# Side-chain replacements in a nanobody against a putative endodeoxyribonuclease

The target was a putative endodeoxyribonuclease from a viral metagenome.

Target sequence: MTMNNRWATVFDLWVDGQPKGQPRPRATAINGRVRVYDSGTAEGWKAQIQLAVRPHIQPEPFRCPILLVVSYFLPRPQRLCRRKDPAGPIPHVGKPDLDNLNKALLDSLVACGLLADDRWVVALDAWKWWHRKGDGPGAHLRMSALVTEPVGDDALHGPDCGER

Starting nanobody, numbered sequentially: QVQLQQSGGGLVQAGGSLRLSCAASGRAFHYLVIGWFRQAPGKEREFVGGINGVLETTTYADSVRGRFTISRDDAKATVYLQMNSLKPEDTAVYYCATSANPFGEWIPENFGIWGQGTQVTVSS

The two are predicted to dock like this:
């Protein structure tokens, strides 16, 4: 009898706020020395991610295969709110770049202790949209973990990312 | 955290109608992909129909097309399954479920949050 492996939903939630991409580190010269700094433009958004996931943080970070699914809904410009324009979300073709949005998400999940390391994320399914007419910006985020269920009476444990 | 609460259901004569409700908690309601599934005794769960809040589309299984209608009330954060012209073979436990993936197939494996289930029984 083999172990039972299945994907279990850890959470499926909404993150309020305007999605922001993780800025790349910048370098500047001061008095002939190179200094590297982070502009901090994503910090408000990253804090909103951490606030939304806080109830799901475990005493130990997840150390198992993780599947993330996310849709980012960015502010919709008025030029796309005409009567002829679609009422629902429109694929977003602009800044911030999707890879930078994903980096801010992953950095946030690691920083708040939800994930031990982003290497555990084995699949990331991400979408970037202008939000629907009359709505506001945010993100829809689902996290699933690949859990191994022992055969027997251990089914009452919470999220189980393999052996202790 | 999205949660789904179902209501409706019950016993009805063949040819009759019922409306099932699926109320969602959370701010993600109008972006949810919500599917209706049913499970008859001894059978696997099967797709009935769904509403995609991102693409703003509805989809129906062939077995219910023309008889069942899905609608949405954004103010009440509720999705409805209106079932008309019911047949004994529609007897099942009906579940609503939600997915974060707007492009996923309508299969139970793609749905991570499930309602508690509602029995529908159609008598001859």
């Amino acid at each position: 009898m083999t172990m039972n492996n299945r994907w279990a939903t850890v959470f499926d939630l909404w993150v309020d706020g305007q999605p922001k991409g993780q800025p790349r580190p910048r370098a500047t010269a001061i008095n002939g020395r190179v200094r590297v700094y982070d502009s901090g433009t994503a910090e408000g958004w990253k804090a909103q991610i951490q606030l939304a996931v806080r109830p799901h943080i475990q005493p130990e970070p997840f150390r198992c295969p993780i599947l993330l699914v996310v849709s980012y809904f960015l502010p919709r410009p008025q030029r796309l709110c005409r009567r002829k324009d679609p009422a629902g979300p429109i694929p977003h073709v602009g800044k911030p770049d999707l890879d930078n949005l994903n980096k801010a998400l992953l950095d946030s999940l690691v920083a708040c202790g939800l994930l031990a390391d982003d290497r555990w994320v084995v699949a990331l399914d991400a979408w970037k949209w202008w939000h629907r007419k009359g709505d506001g910006p945010g993100a829809h985020l689902r996290m699933s973990a690949l859990v191994t269920e022992p055969v027997g009476d251990d089914a009452l444990h919470g999220p189980d990312c393999g052996e202790r | 955290q999205v949660q789904l609460q179902q209501s409706g259901g019950g016993l009805v004569q063949a040819g009759g109608s019922l409306r099932l409700s699926c109320a969602a908690s959370g701010r993600a309601f109008h972006y949810l992909v919500i599917g209706w599934f049913r499970q008859a005794p001894g059978k696997e769960r099967e797709f009935v129909g769904g509403i995609n809040g991102v693409l703003e589309t509805t989809t129906y299984a062939d077995s219910v097309r023309g008889r069942f209608t899905i609608s949405r009330d954004d103010a009440k954060a509720t999705v409805y399954l209106q079932m008309n012209s019911l047949k004994p073979e529609d007897t099942a436990v009906y579940y609503c479920a939600t997915s974060a993936n707007p492009f996923g197939e309508w299969i139970p494996e793609n749905f991570g949050i499930w309602g508690q289930g509602t029995q529908v029984t159609v008598s001859s």

All structures and binding effects described here were predicted by computation rather than measured.

## Y31W and V54Y

Binder Y31, in CDR1, packed against target W14, F73, P89, R132 and D135, hydrogen-bonding to D135 and the R132 backbone. Binder V54, in CDR2, touched target P89 and W129. For Y31W with V54Y, the predicted binding verdict was unfavorable. No reliable pose emerged, perhaps because either larger ring crowded the surface around target P89. The starting design remained the reference, the best design so far.

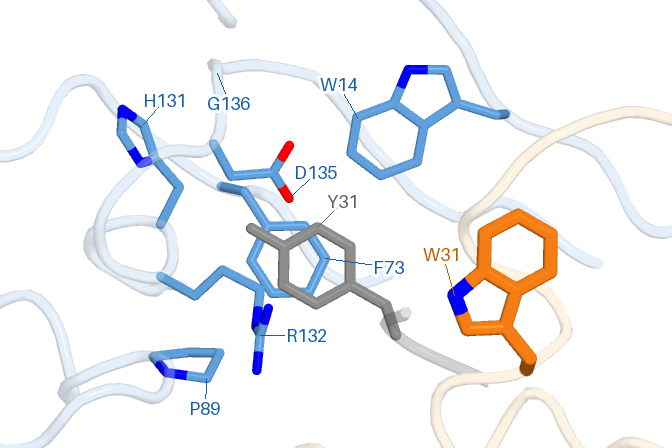
Y31W, overlaid on the reference pose near target W14, F73 and P89, with the old side chain gray, the new one orange and target residues blue. These views use one predicted model apiece and draw its polar contacts as dashes; a bond that most other predictions lack is treated as absent in the text.

## R27V and H30K

In CDR1, R27 packed on target W14 and formed a salt bridge with target D16, while H30 rested against target R132. The two replacements undermined the modelled interaction and were discarded. The pose was uncertain; valine could not preserve the salt bridge, but neither change was tested alone.

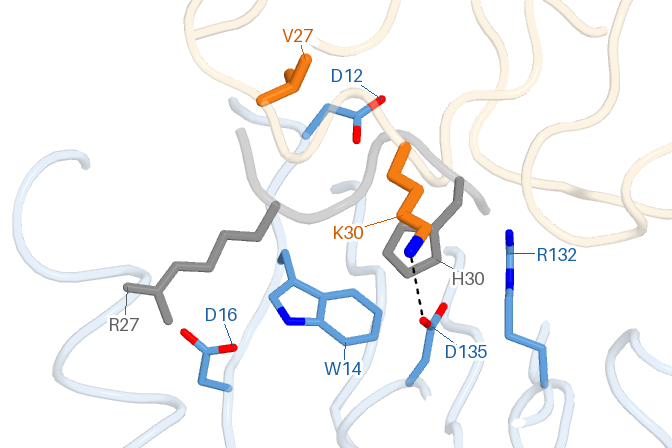
R27V and H30K near target W14, D16 and R132.

## S99I

S99, in CDR3, only grazed target H140 and R142. S99I appeared to improve predicted binding and became the reference. Isoleucine still only brushed target R142, while binder V2 gained packing on target D12 and binder A100 lost target H140. These contacts did not clearly explain the gain.

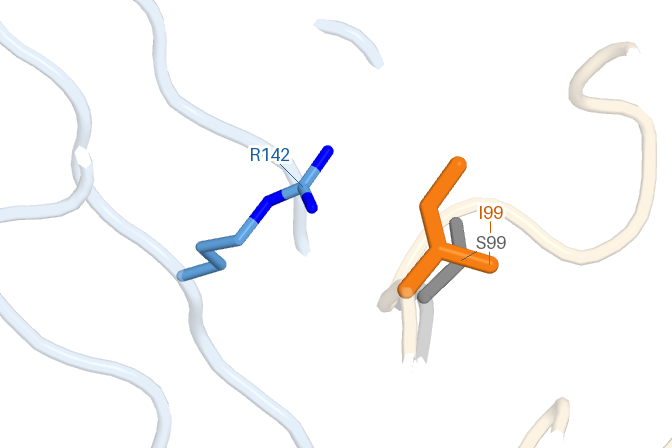
S99I beside target R142.

## A28V and A100T

A28 in CDR1 touched target W14 and H140, and A100 in CDR3 touched target V69 and R142. Together, A28V and A100T greatly weakened predicted affinity and were dropped. The variant had no dependable pose, suggesting that one or both sites lacked room for a branched side chain.

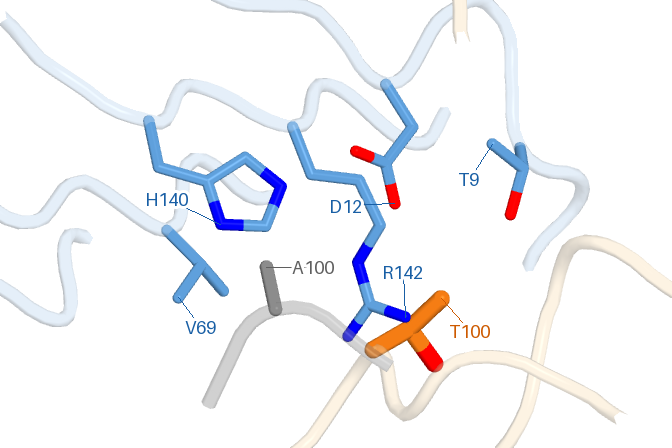
A100T, overlaid on the reference pose near target V69, H140 and R142.

## V54L and A100Y

Binder V54 lay against target P89 and W129, and binder A100 against target V69 and R142. With leucine and tyrosine introduced, predicted affinity fell sharply, and the reference stood. No convincing pose was found. Both replacements added bulk at existing contacts, so either might have obstructed them.

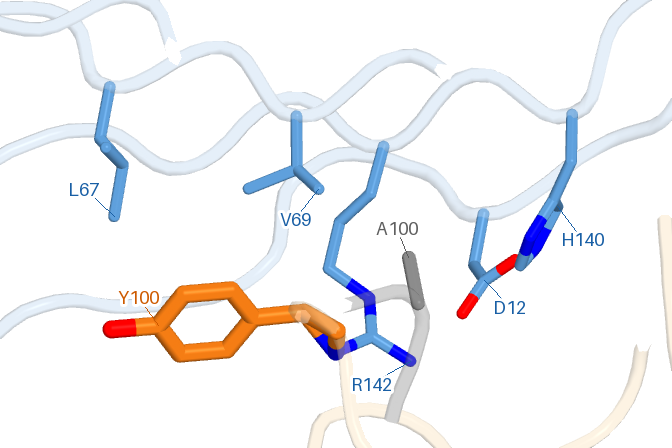
A100Y near target V69, H140 and R142.

## Y31E

The ring of binder Y31 lay among target W14, F73 and P89, and the residue also hydrogen-bonded to target D135. Following Y31E, predicted affinity decreased steeply, and the variant was rejected. Its pose was unresolved. Glutamate probably suited the site poorly, bringing negative charge to a largely nonpolar patch beside an aspartate.

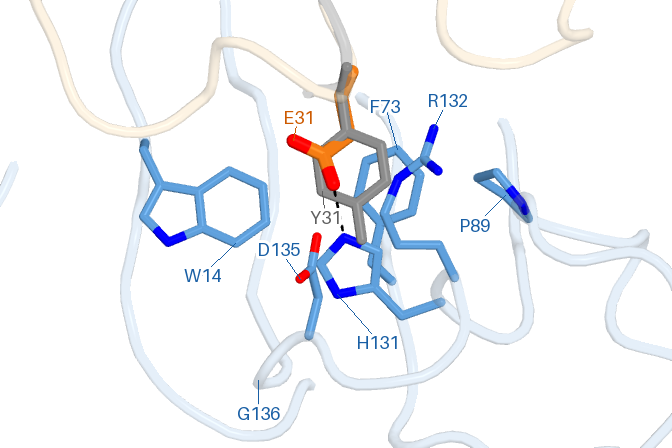
Y31E near target W14, F73, P89 and D135.

## H30K and Y31L

Binder H30 touched target R132, while binder Y31 combined packing around target W14 with hydrogen bonds to target R132 and D135. For H30K with Y31L, the computed verdict was favorable, and both entered the reference.

Leucine gave up the hydrogen bonds and the D135 contact, but packed on target W14, F73, P89, H131 and R132. Lysine also packed on target R132, despite their like charges. Elsewhere, binder G112 gained a backbone hydrogen bond to target T9, while binder A28 and N101 lost contact with target H140 and D125, respectively. A better nonpolar fit was plausible, although this variant could not apportion the credit.

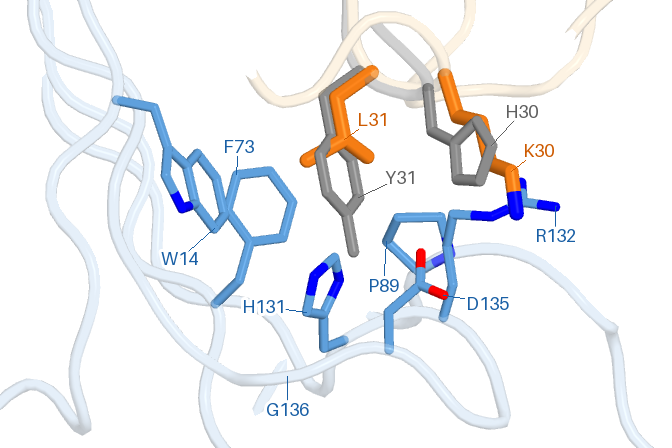
H30K and Y31L near target W14, F73, P89, H131 and R132.

## I99G

Binder I99 had only a glancing contact with target R142. I99G severely undermined the predicted interaction, so isoleucine stayed. No trustworthy pose remained. Since glycine is flexible and isoleucine had outperformed serine, this position may have served to brace CDR3.

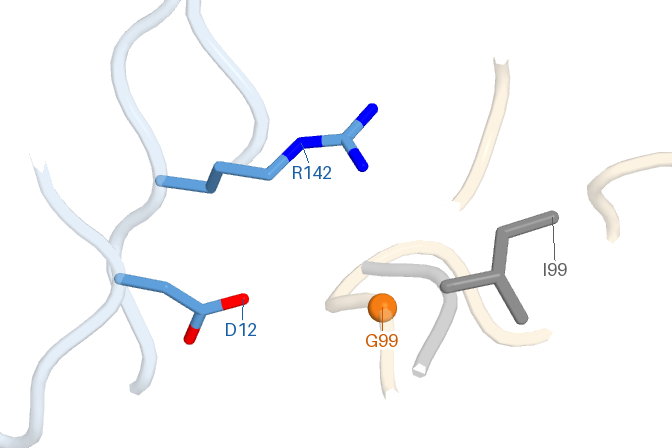
I99G near target D12 and R142.

## R27Q and T98A

Binder R27 contacted target W14 and D16, and T98 in CDR3 hydrogen-bonded to target R142. R27Q with T98A appeared to impair predicted binding greatly and was not retained. The pose was indeterminate. Removing either the arginine's charge or the threonine's hydroxyl could have cost a polar anchor.

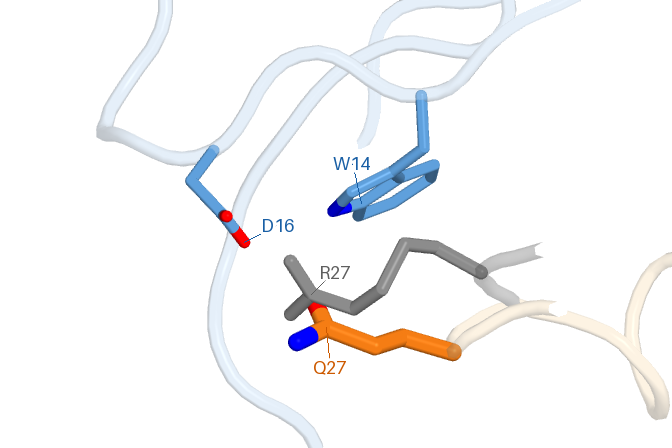
R27Q, overlaid on the reference pose near target W14 and D16.

## A100S and G112S

In CDR3, A100 packed on target V69 and R142, and G112 made a backbone hydrogen bond to target T9. The paired serines weakened predicted affinity drastically and were set aside. No credible pose emerged. A hydroxyl may have suited the contact with target V69 poorly, or the loop may have needed glycine's backbone freedom.

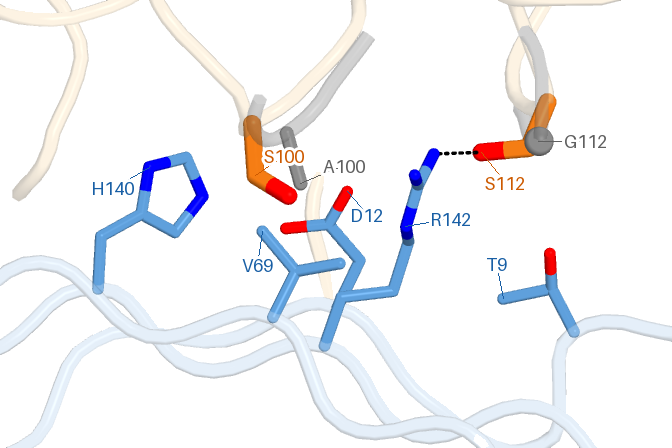
A100S and G112S near target T9, V69 and R142.

## L31Y

Binder L31 packed on target W14, F73, P89, H131 and R132. With tyrosine restored and binder K30 retained, predicted affinity fell, so leucine stayed.

The hydrogen bonds to target R132 and D135 returned, as did the binder A28 and N101 contacts, and binder K30 no longer held its charge close to target R132. Packing on target H131 disappeared. This comparison isolated position 31 and suggested that leucine's fit outweighed tyrosine's hydrogen bonds, which must compete with water.

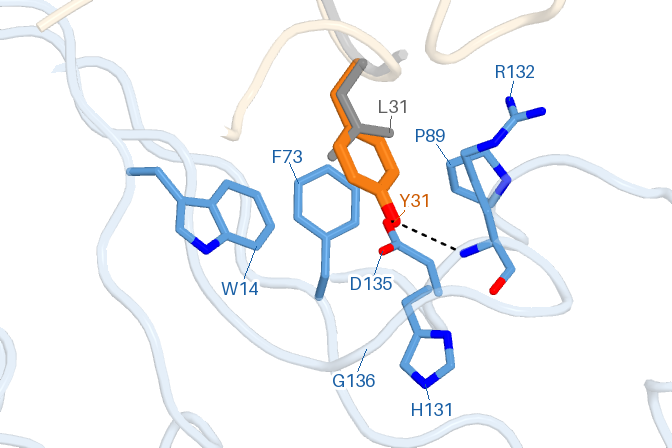
L31Y near target W14, H131, R132 and D135.

## V33I and E105K

Neither V33 in CDR1 nor E105 in CDR3 touched the target consistently. Following V33I and E105K, predicted affinity increased, and this variant became the reference. The new residues made no steady target contacts either, leaving the gain unexplained. Altered internal packing or overall charge might have contributed.

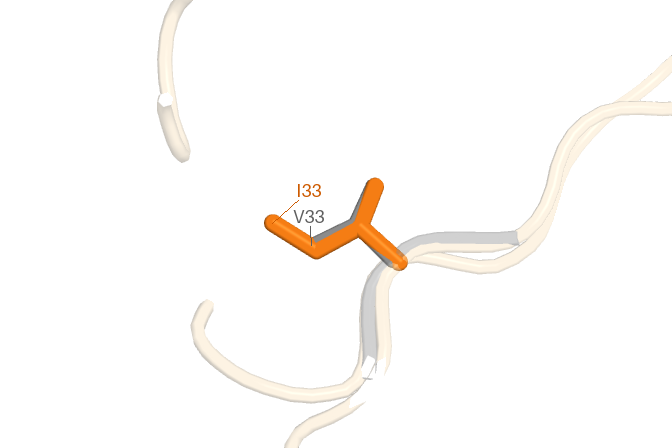
V33I, with no target residue close enough to be drawn.

## E56R and F103G

E56 in CDR2 formed a salt bridge with target R132, and F103 in CDR3 packed on target W127 and W129. For E56R with F103G, the predicted verdict was strongly unfavorable, and neither was kept. The binder could not be placed reliably. Charge reversal beside an arginine and loss of aromatic packing were both plausible causes.

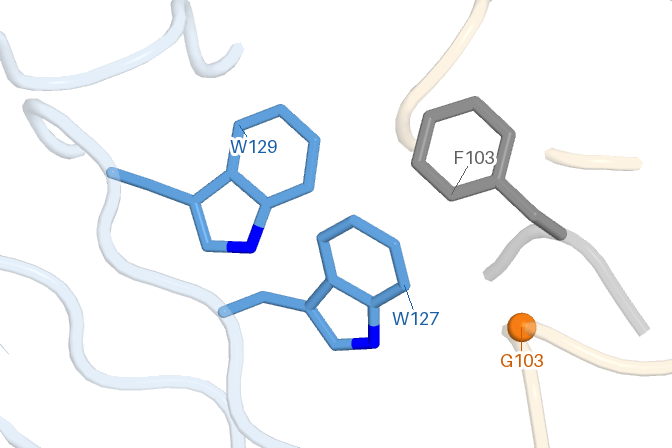
F103G, overlaid on the reference pose near target W127 and W129.

## A100K

Binder A100 sat against target V69 and R142. A100K badly undermined the modelled interaction, and alanine stayed. There was no secure pose. Lysine brought both length and positive charge next to target R142. Together with the earlier paired replacements, this suggested a site suited to a small, nonpolar residue.

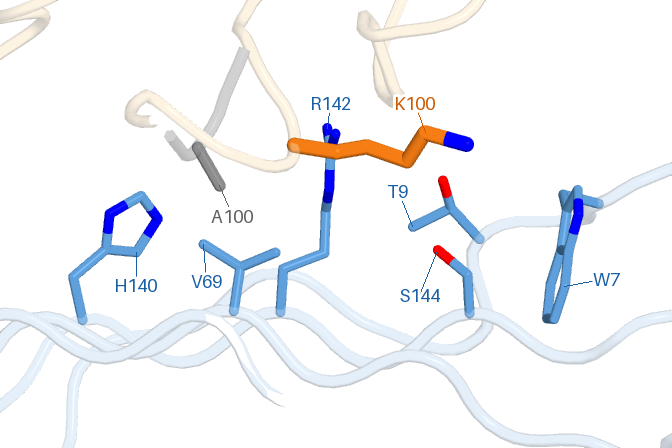
A100K, overlaid on the reference pose near target V69, H140 and R142.

## R27L

Binder R27 packed on target W14 and paired with target D16. R27L appeared to impair predicted binding and was discarded. Leucine only skimmed target L13, W14 and H140, and binder I113 lost its packing on target T9. Arginine probably mattered for both reach and charge, consistent with the variants containing valine or glutamine here.

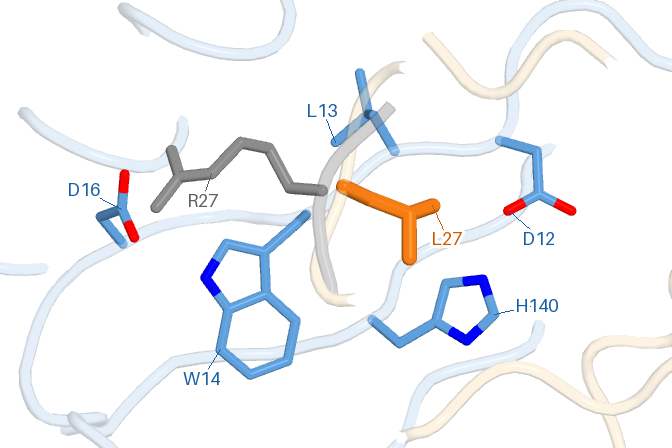
R27L near target L13, W14, D16 and H140.

## F103L and F111A

In CDR3, F103 packed on target W127 and W129, whereas F111 hardly reached target R142. F103L with F111A left predicted affinity about as it was, and the reference was unchanged.

Leucine kept only target W127, while binder A111 made a backbone hydrogen bond to target R142. Binder T98 gained a hydrogen bond to target D12, but binder V2 and I113 lost packing on target D12 and T9, respectively. The gains and losses may have offset each other.

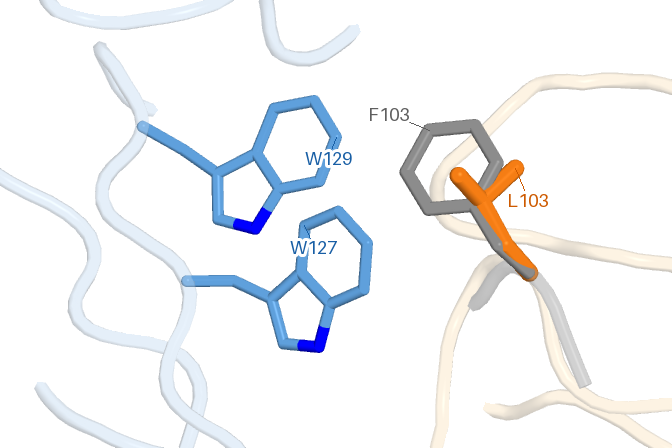
F103L beside target W127 and W129.

## A28W and G112Q

Binder A28 touched target W14, and the backbone of binder G112 bonded to target T9. With A28W and G112Q introduced, predicted affinity fell markedly, and both were rejected. Tryptophan packed on target L13, W14 and H140, and glutamine hydrogen-bonded to target T9, but binder R27 lost its packing on target W14. The added bulk may have displaced better interactions.

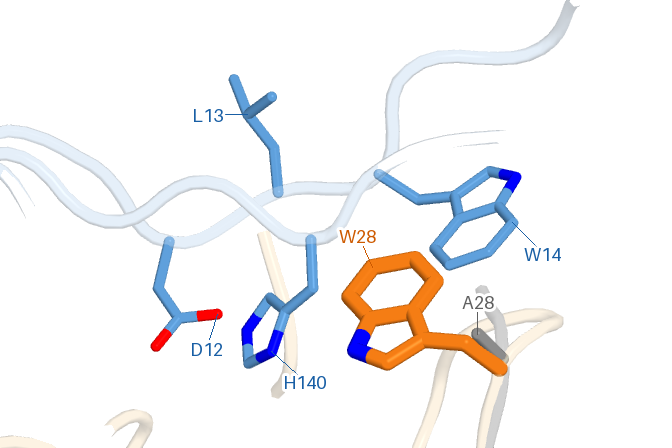
A28W near target L13, W14 and H140.

## L31Y and V54L

Binder L31 occupied the patch around target W14, F73 and P89, and binder V54 touched target W129. Following L31Y and V54L, predicted affinity decreased greatly, and the reference stood. No reliable pose was obtained. L31Y alone had cost less in an earlier background, so leucine at position 54 may have added to the loss.

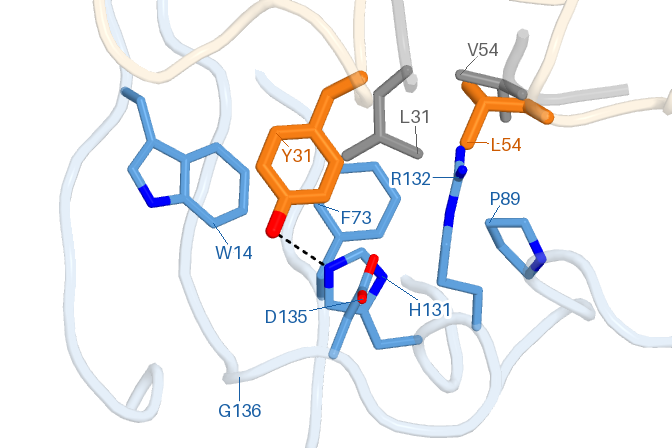
L31Y and V54L, with target W14, F73, P89 and R132 drawn.

## The resulting design

The best design carried H30K, Y31L, V33I, S99I and E105K. It was predicted to bind far better than the starting nanobody, with a confidently modelled interface.

Final sequence: QVQLQQSGGGLVQAGGSLRLSCAASGRAFKLLIIGWFRQAPGKEREFVGGINGVLETTTYADSVRGRFTISRDDAKATVYLQMNSLKPEDTAVYYCATIANPFGKWIPENFGIWGQGTQVTVSS

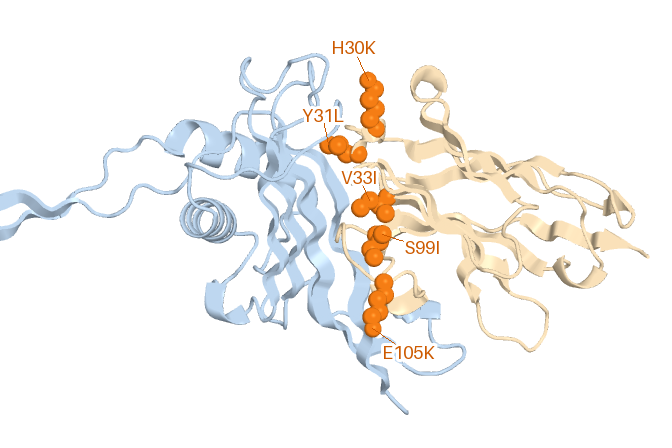
The final complex, with the target pale blue, the binder pale orange and side chains that differ from the start as orange spheres.

## What the predictions favored

In CDR1, the predictions favored leucine over tyrosine at position 31, facing target W14, F73, P89 and H131, and arginine at 27, reaching target D16. In CDR3, they favored alanine at 100, against target V69 and R142, and isoleucine at 99, probably as loop support.

Paired replacements gave less certain support for keeping binder A28 and G112 small, V54 compact, E56 acidic opposite target R132, and position 103 hydrophobic against target W127. Backbone hydrogen bonds from binder V2, T98, N110 and G112 to the target strands bearing D12, R142 and T9 completed the modelled anchoring. Binder K30, I33 and K105 arrived in favorable pairs, without individual evidence of benefit.

The predictions argued against acid at binder position 31, a long charged residue at 100, glycine at 99, and trading R27 for leucine. Overall, they favored close-fitting nonpolar side chains and preserved salt bridges over added bulk.